# Substitutions in a minibinder against YerC/YecD

The target was the TrpR-related protein YerC/YecD from Bacillota.

Target sequence: MCAKRSGDPAIEQLLEAIIKLQSIEECYDFFEELTTPKELQALSQRLEVAKLLLNGNTYMEIEAETGASTAIISRVKRILHNGNGSYRLMLNRLEQQSQ

Starting minibinder sequence: SKKLSRKEKRRIFRREMARIVRMLIEMLDELVEELGDSEPEFVDILNTFIDILIELLEFLEAEDQ

Predicted structure:
């Protein structure tokens, strides 16, 4: 039996706070206090890289559009194919929220 | 035209090496994707090699910053 995640209570507290956010405005307010602009940009960049990789874009196109390094793009690509599927799940949910 | 200094020759070499390493990383990531689950041991070897190439790239690019 593989080991379950070992939860750090402080990390779980952060994740519970995120789950309780109820609007994009609350997300903006919370992340503005929680992160630096550079930290938030890095997180948003990784999600955009994942989206573009699933769309079939080349590394050069992704670098031009996002500013992400080759190292970041390669790591995200490997996570997409060998990870737990969370990028795909969330990107599918976002796509299905079209008005 | 001007003769390149030793410092400038090293910078040009690092930049060319970085370009080659970036292309290789993408090609190997494509190969890993194509192999998928059919060659798991080979994929593990390739991923180790890619990790080494990423470290090399970061070393090469650190001197350009």
């Amino acid at each position: 039996m593989c080991a379950k995640r070992s939860g750090d209570p402080a990390i779980e507290q952060l994740l519970e706070a995120i789950i309780k956010l109820q609007s994009i405005e609350e997300c903006y307010d919370f992340f503005e206090e929680l992160t630096t602009p550079k930290e938030l940009q890095a997180l948003s960049q990784r999600l955009e890289v994942a989206k573009l990789l699933l769309n079939g874009n080349t590394y050069m196109e992704i670098e031009a559009e996002t500013g992400a390094s080759t190292a970041i793009i390669s790591r995200v690509k490997r996570i997409l194919h060998n990870g737990n599927g969370s990028y795909r799940l969330m990107l599918n949910r976002l796509e299905q929220q079209s008005q | 035209s001007k003769k390149l200094s030793r410092k400038e020759k090293r910078r040009i070499f690092r930049r060319e090496m970085a370009r080659i390493v970036r292309m290789l990383i993408e090609m190997l990531d494509e190969l890993v994707e194509e192999l998928g689950d059919s060659e798991p041991e080979f994929v593990d070897i390739l991923n180790t090699f890619i990790d080494i190439l990423i470290e090399l790239l970061e070393f090469l690019e650190a001197e350009d910053q």

All structures, and all judgements that binding rose, fell or held, were computed rather than measured.

## Contacts with the target surface from T70 to R78

Step 1 introduced I54M, and the variant was predicted to be a far weaker binder than the starting design. On binder helix 2, I54 had rested against target A71, whereas the methionine variant could not be placed reliably on the target. A compact, branched side chain may fit beside this small alanine better than a longer, flexible one.

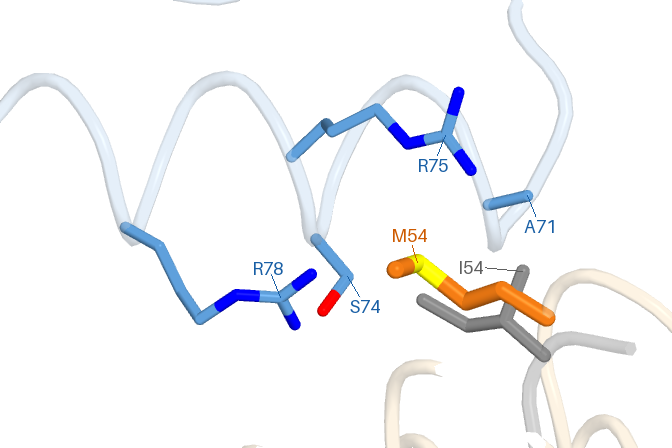
I54M near target A71, S74, R75 and R78, with the old side chain in gray, the new one in orange and target residues in blue. Throughout, dashed lines are the polar contacts of just the one model drawn; the text goes by what most predictions agree on, which may be fewer bonds.

For R22Q/D29E/E30D in step 2, binding was expected to fall sharply. On binder helix 1, R22 had leaned on target T70, D29 had hydrogen-bonded to target Y59 and S74, and E30 had grazed target K77. No dependable complex emerged. Lengthening D29 could have misaligned its hydrogen bonds, but that substitution was not tested alone.

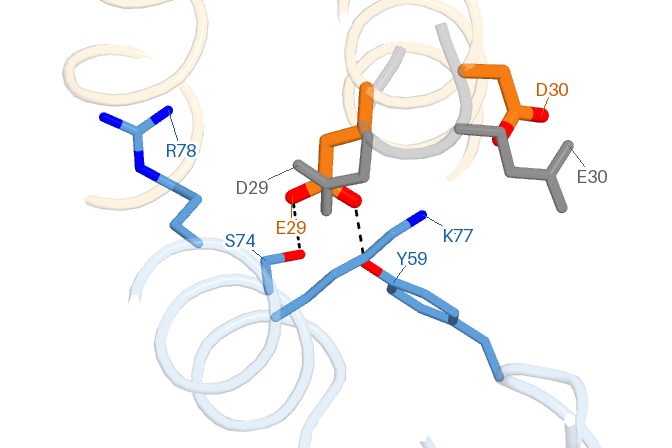
D29E and E30D with target Y59, S74, K77 and R78.

When R22Y/E30Q/I54T was put into the binder in step 3, predicted affinity dropped steeply. The substitutions placed a rigid ring where R22 had met target T70, removed a negative charge near target K77, and set a smaller, more polar residue opposite target A71. With the bound arrangement uncertain, their effects could not be separated.

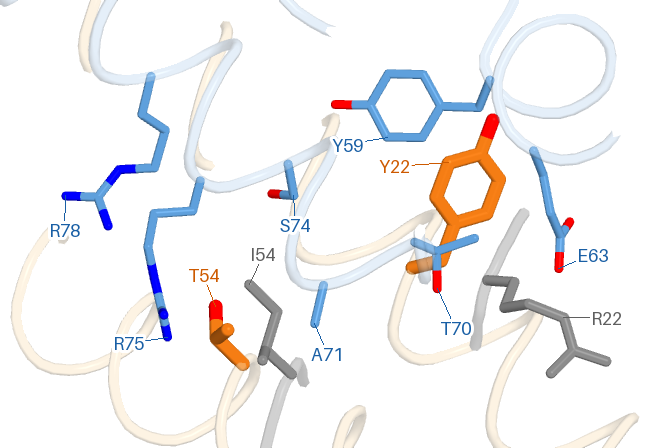
I54T and R22Y with target residues including Y59, E63, T70 and A71.

Step 4 tested E30D alone, and its modelled effect was a tighter hold on the target. Where the glutamate had only brushed target K77, the aspartate formed a salt bridge with it, perhaps because the shorter side chain held its charge in a better position. This suggested that the loss in step 2 involved the other substitutions. The E30D variant became the working design.

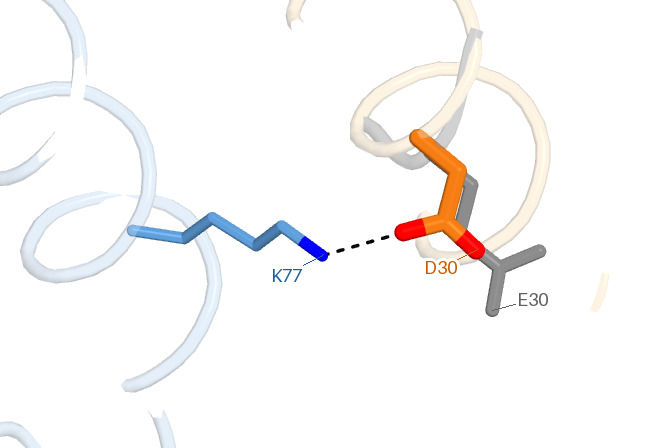
E30D beside target K77.

In step 5, the I50Y variant was predicted to bind much more weakly than the working design. On binder helix 2, I50 had made only glancing contact with target S74 and R78. Tyrosine offers greater reach and a hydroxyl group, but the variant had no trustworthy placement, so its contacts could not explain the loss.

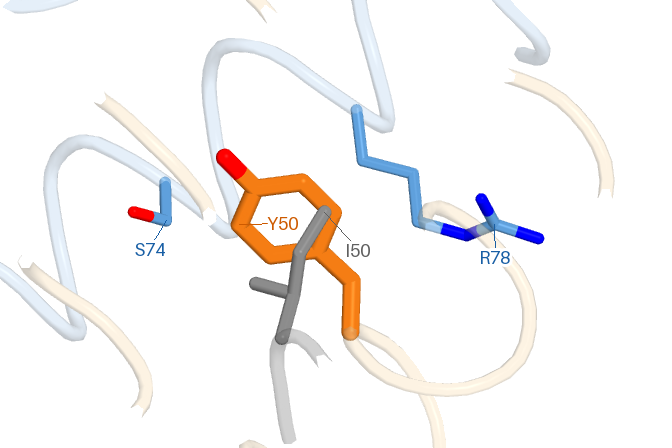
I50Y beside target S74 and R78.

For I25Y/N47Q/D51L in step 6, the model anticipated a large fall in binding. I25 on binder helix 1 had lain against target T70, while on helix 2, N47 had skimmed target R78 and D51 had formed a salt bridge with it. The new interface was unresolved. Crowding at position 25 and loss of the charge at position 51 were both plausible causes.

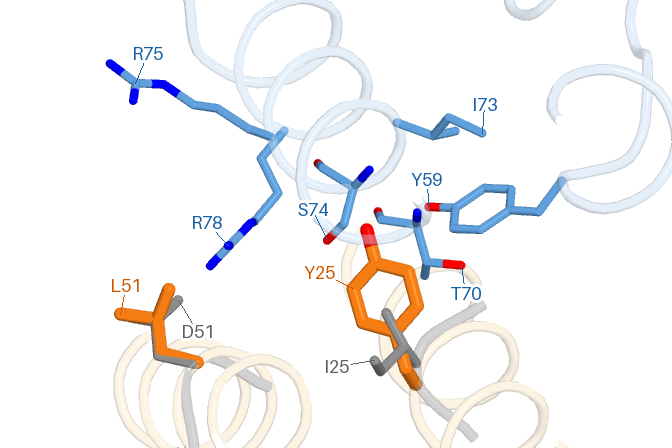
I25Y and D51L, laid onto the earlier design's pose, with target residues including Y59, T70 and R78.

With E33I/I45E/I50Y in the binder in step 7, predicted affinity stayed about level. On binder helix 1, I33 replaced the salt bridge from E33 to target K77 with nonpolar contact to target K77 and H81. Binder Y50 hydrogen-bonded to target S74 and lay against both it and target R78, while position 45 on helix 2 had no consistent partner before or after.

Elsewhere, binder R22 gained a salt bridge to target E63, and binder N47 a hydrogen bond to target R78. However, binder D51 lost its pairing with that arginine, and binder E61 approached the like-charged target E63. These gains and costs may have cancelled, and the variant was not adopted. Comparison with step 5 indicated that tolerance of Y50 depended on the accompanying substitutions.

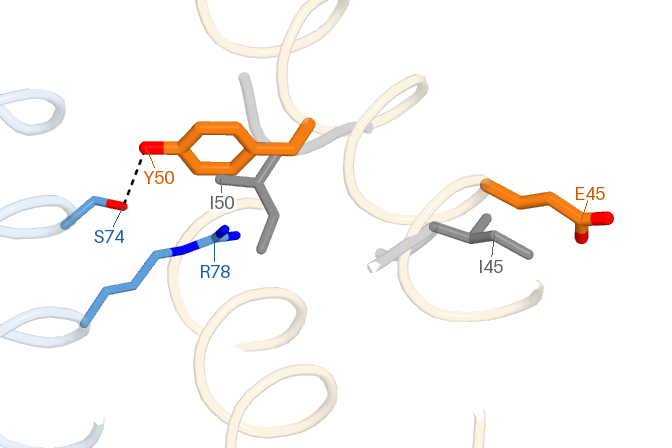
I50Y and I45E, shown with target S74 and R78.

## Polar contacts with target Y59, K77 and R78

Step 8 combined R22K/E26R/I54L, and the computed hold on the target was much looser. Binder E26 had rested on target Y59 and hydrogen-bonded to its backbone, and arginine cannot accept a hydrogen bond as a carboxylate does. The other substitutions kept their chemical class but altered the shapes facing target T70 and A71. No reliable structure showed which mattered.

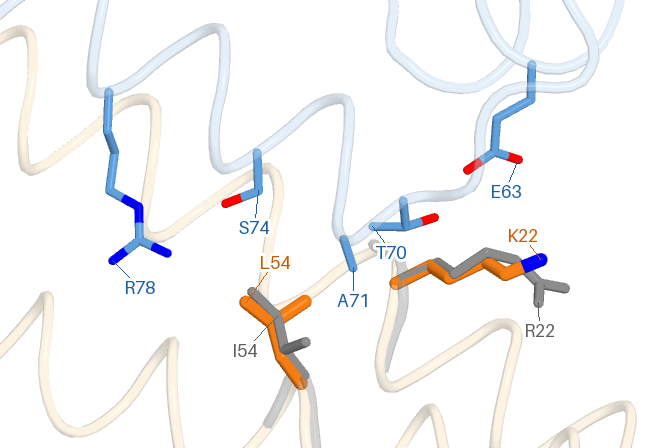
I54L and R22K, laid onto the earlier design's pose, with target E63, T70, A71, S74 and R78.

The D29M/E33A/D51Y variant of step 9 was predicted to be a far poorer binder than the working design. It removed the binder carboxylates that had hydrogen-bonded to target Y59 and S74 (D29) and paired with target K77 (E33) and R78 (D51). Its position on the target was uncertain. Stripping so much negative charge from opposite a basic patch was a plausible cause.

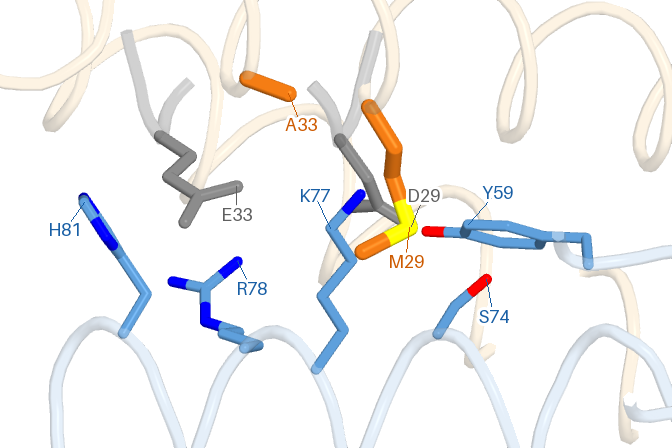
D29M and E33A with target Y59, S74, K77, R78 and H81.

## The two binder helices and the surface around target T70

For L57S in step 10, binding was expected to fall. L57 on binder helix 2 had sat against target T70, whereas serine kept no lasting contact with the target. The small polar side chain probably left the threonine's methyl group less well covered. The working design still carried only E30D.

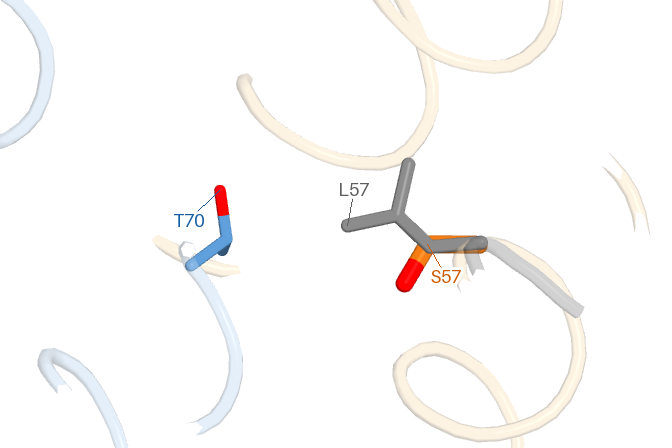
L57S beside target T70.

When R22M/E33I/I50Y was introduced in step 11, predicted affinity rose. Binder R22 had contacted target T70, but M22 settled against target Y59, M60 and E63, where aromatic and sulfur-containing side chains should suit a flexible, nonpolar partner. Binder I33 again met target K77 and H81, and binder Y50 again hydrogen-bonded to target S74 while lying against target R78. That arginine lost its salt bridge to binder D51 but gained contact with binder D29 and a hydrogen bond to binder N47. Binder R19 also reached target M60.

The contrast with step 7 pointed towards M22, although the variants also differed at position 45, so its contribution was not isolated. All three substitutions joined E30D in the working design.

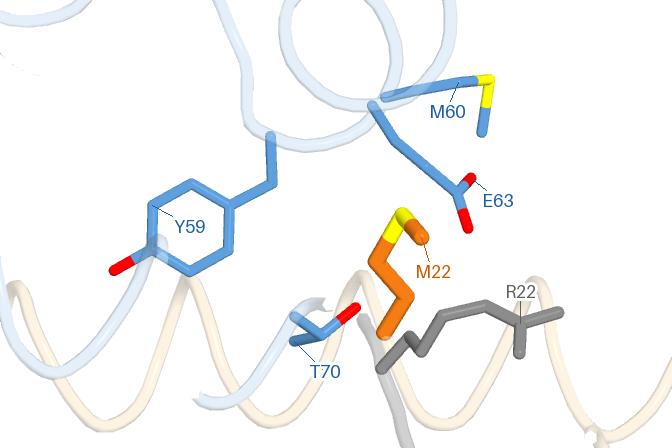
R22M with target Y59, M60, E63 and T70.

The substitution in step 12 was P40K, and it greatly loosened the modelled hold on the target. P40 on binder helix 2 had no persistent target partner, and the variant gave no credible complex, so contacts did not explain the result. Proline often favors the start of a helix and may have helped to set the binder's shape.

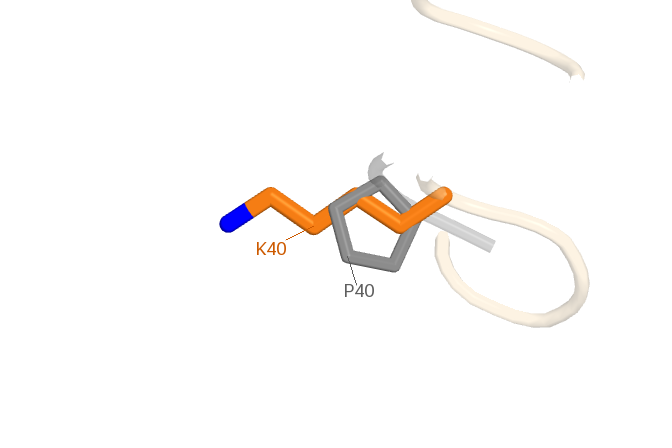
P40K, with no target residue close enough to be drawn.

Step 13 returned to L57S, and the variant was predicted to be a far stronger binder than the working design. Serine kept only a light touch on target T70, where leucine had made fuller contact. Meanwhile, binder M22 gained contact with target T70, binder M23 with target M60, and binder E58 with target A71. Binder E61 also ceased to lie near the like-charged target E63.

The smaller residue may have let the helices settle differently, an adjustment not seen in step 10, before R22M/E33I/I50Y was present. The same substitution thus had opposite predicted effects in two backgrounds. L57S was carried forward.

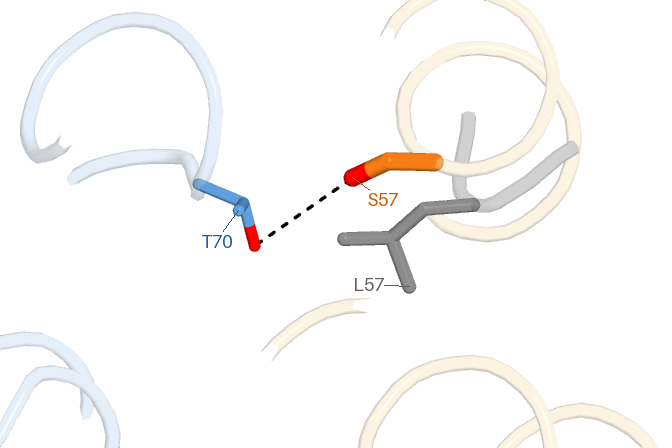
L57S, shown with target T70.

## Binder helix 1 opposite target M60 and K77

For R19Y in step 14, the model expected binding to hold roughly steady. Tyrosine made fuller contact with target M60 than arginine had, but binder M23 lost its contact with the same methionine. One nonpolar contact appeared to have been traded for another, and R19 was retained.

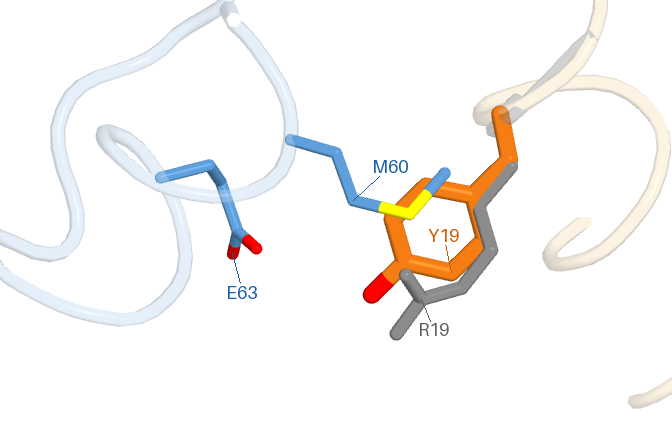
R19Y with target M60 and E63.

When D30E restored the original glutamate in step 15, computed affinity was essentially unchanged. The salt bridge to target K77 gave way to a marginal contact, reversing the change seen in step 4. That pairing may have mattered less once binder I33 also engaged the lysine and the interface had broadened. The working design kept D30.

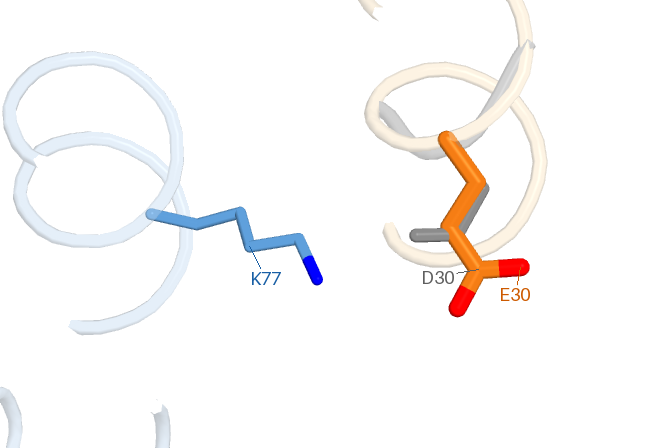
D30E beside target K77.

Step 16 tested M22Y, and the predicted hold on the target became far looser. Tyrosine still met target M60, E63 and T70 but lacked methionine's contact with target Y59. Binder M23 also parted from target M60, and binder E58 from target A71. The rigid ring probably fitted this site less well and disturbed the seating of both helices, and the substitution was not kept.

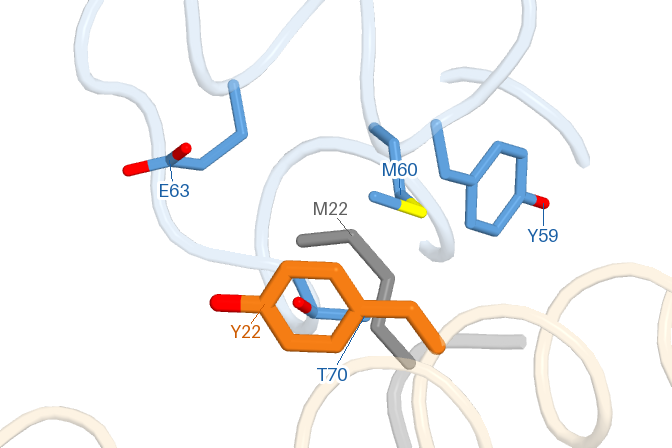
M22Y with target Y59, M60, E63 and T70.

## The interface as a whole

The best design was that of step 13, which carried R22M/E30D/E33I/I50Y/L57S. It was predicted to bind far more strongly than the starting design, and its interface was modelled with confidence.

Final sequence: SKKLSRKEKRRIFRREMARIVMMLIEMLDDLVIELGDSEPEFVDILNTFYDILIELSEFLEAEDQ

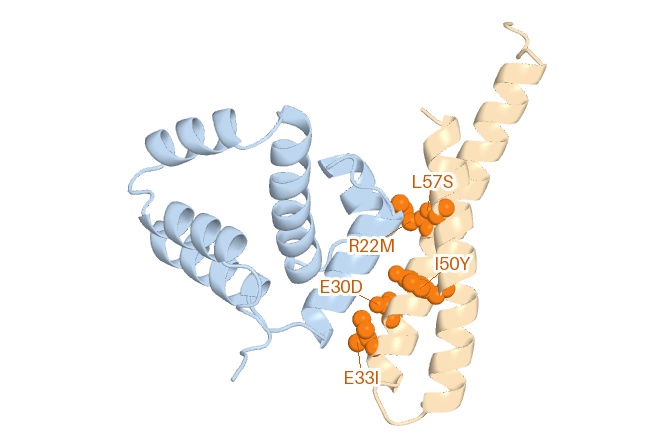
The whole final complex, with the target in pale blue, the binder in pale orange and side chains that differ from the start as orange spheres.

Around target Y59, M60, T70 and A71, the predictions favored aliphatic and sulfur-containing binder side chains. A flexible M22 spanned target Y59, M60, E63 and T70, while binder M23 met target M60, binder I25 met target T70, and binder I54 and E58 lay against target A71. Acidic residues supplied hydrogen bonds, from binder E26 to the backbone of target Y59 and from binder E61 to the backbone and side chain of target T70.

Around target S74, K77, R78 and H81, they favored short acids combined with larger packing residues. Binder D29 hydrogen-bonded to target Y59 and S74 and formed a salt bridge with target R78, which also hydrogen-bonded to binder N47. Binder D30 paired with target K77, although glutamate served about as well in the final background. Binder I33 covered target K77 and H81, and binder Y50 engaged target S74 and R78, but that tyrosine was tolerated only in variants that also carried I33.

The predictions argued against tyrosine at binder position 22, methionine at 54 and lysine in place of P40. Less directly, because only combinations were tested, they discouraged replacing binder I25, E26 or D29. A small serine at binder position 57 was favored only once M22, I33 and Y50 were in place.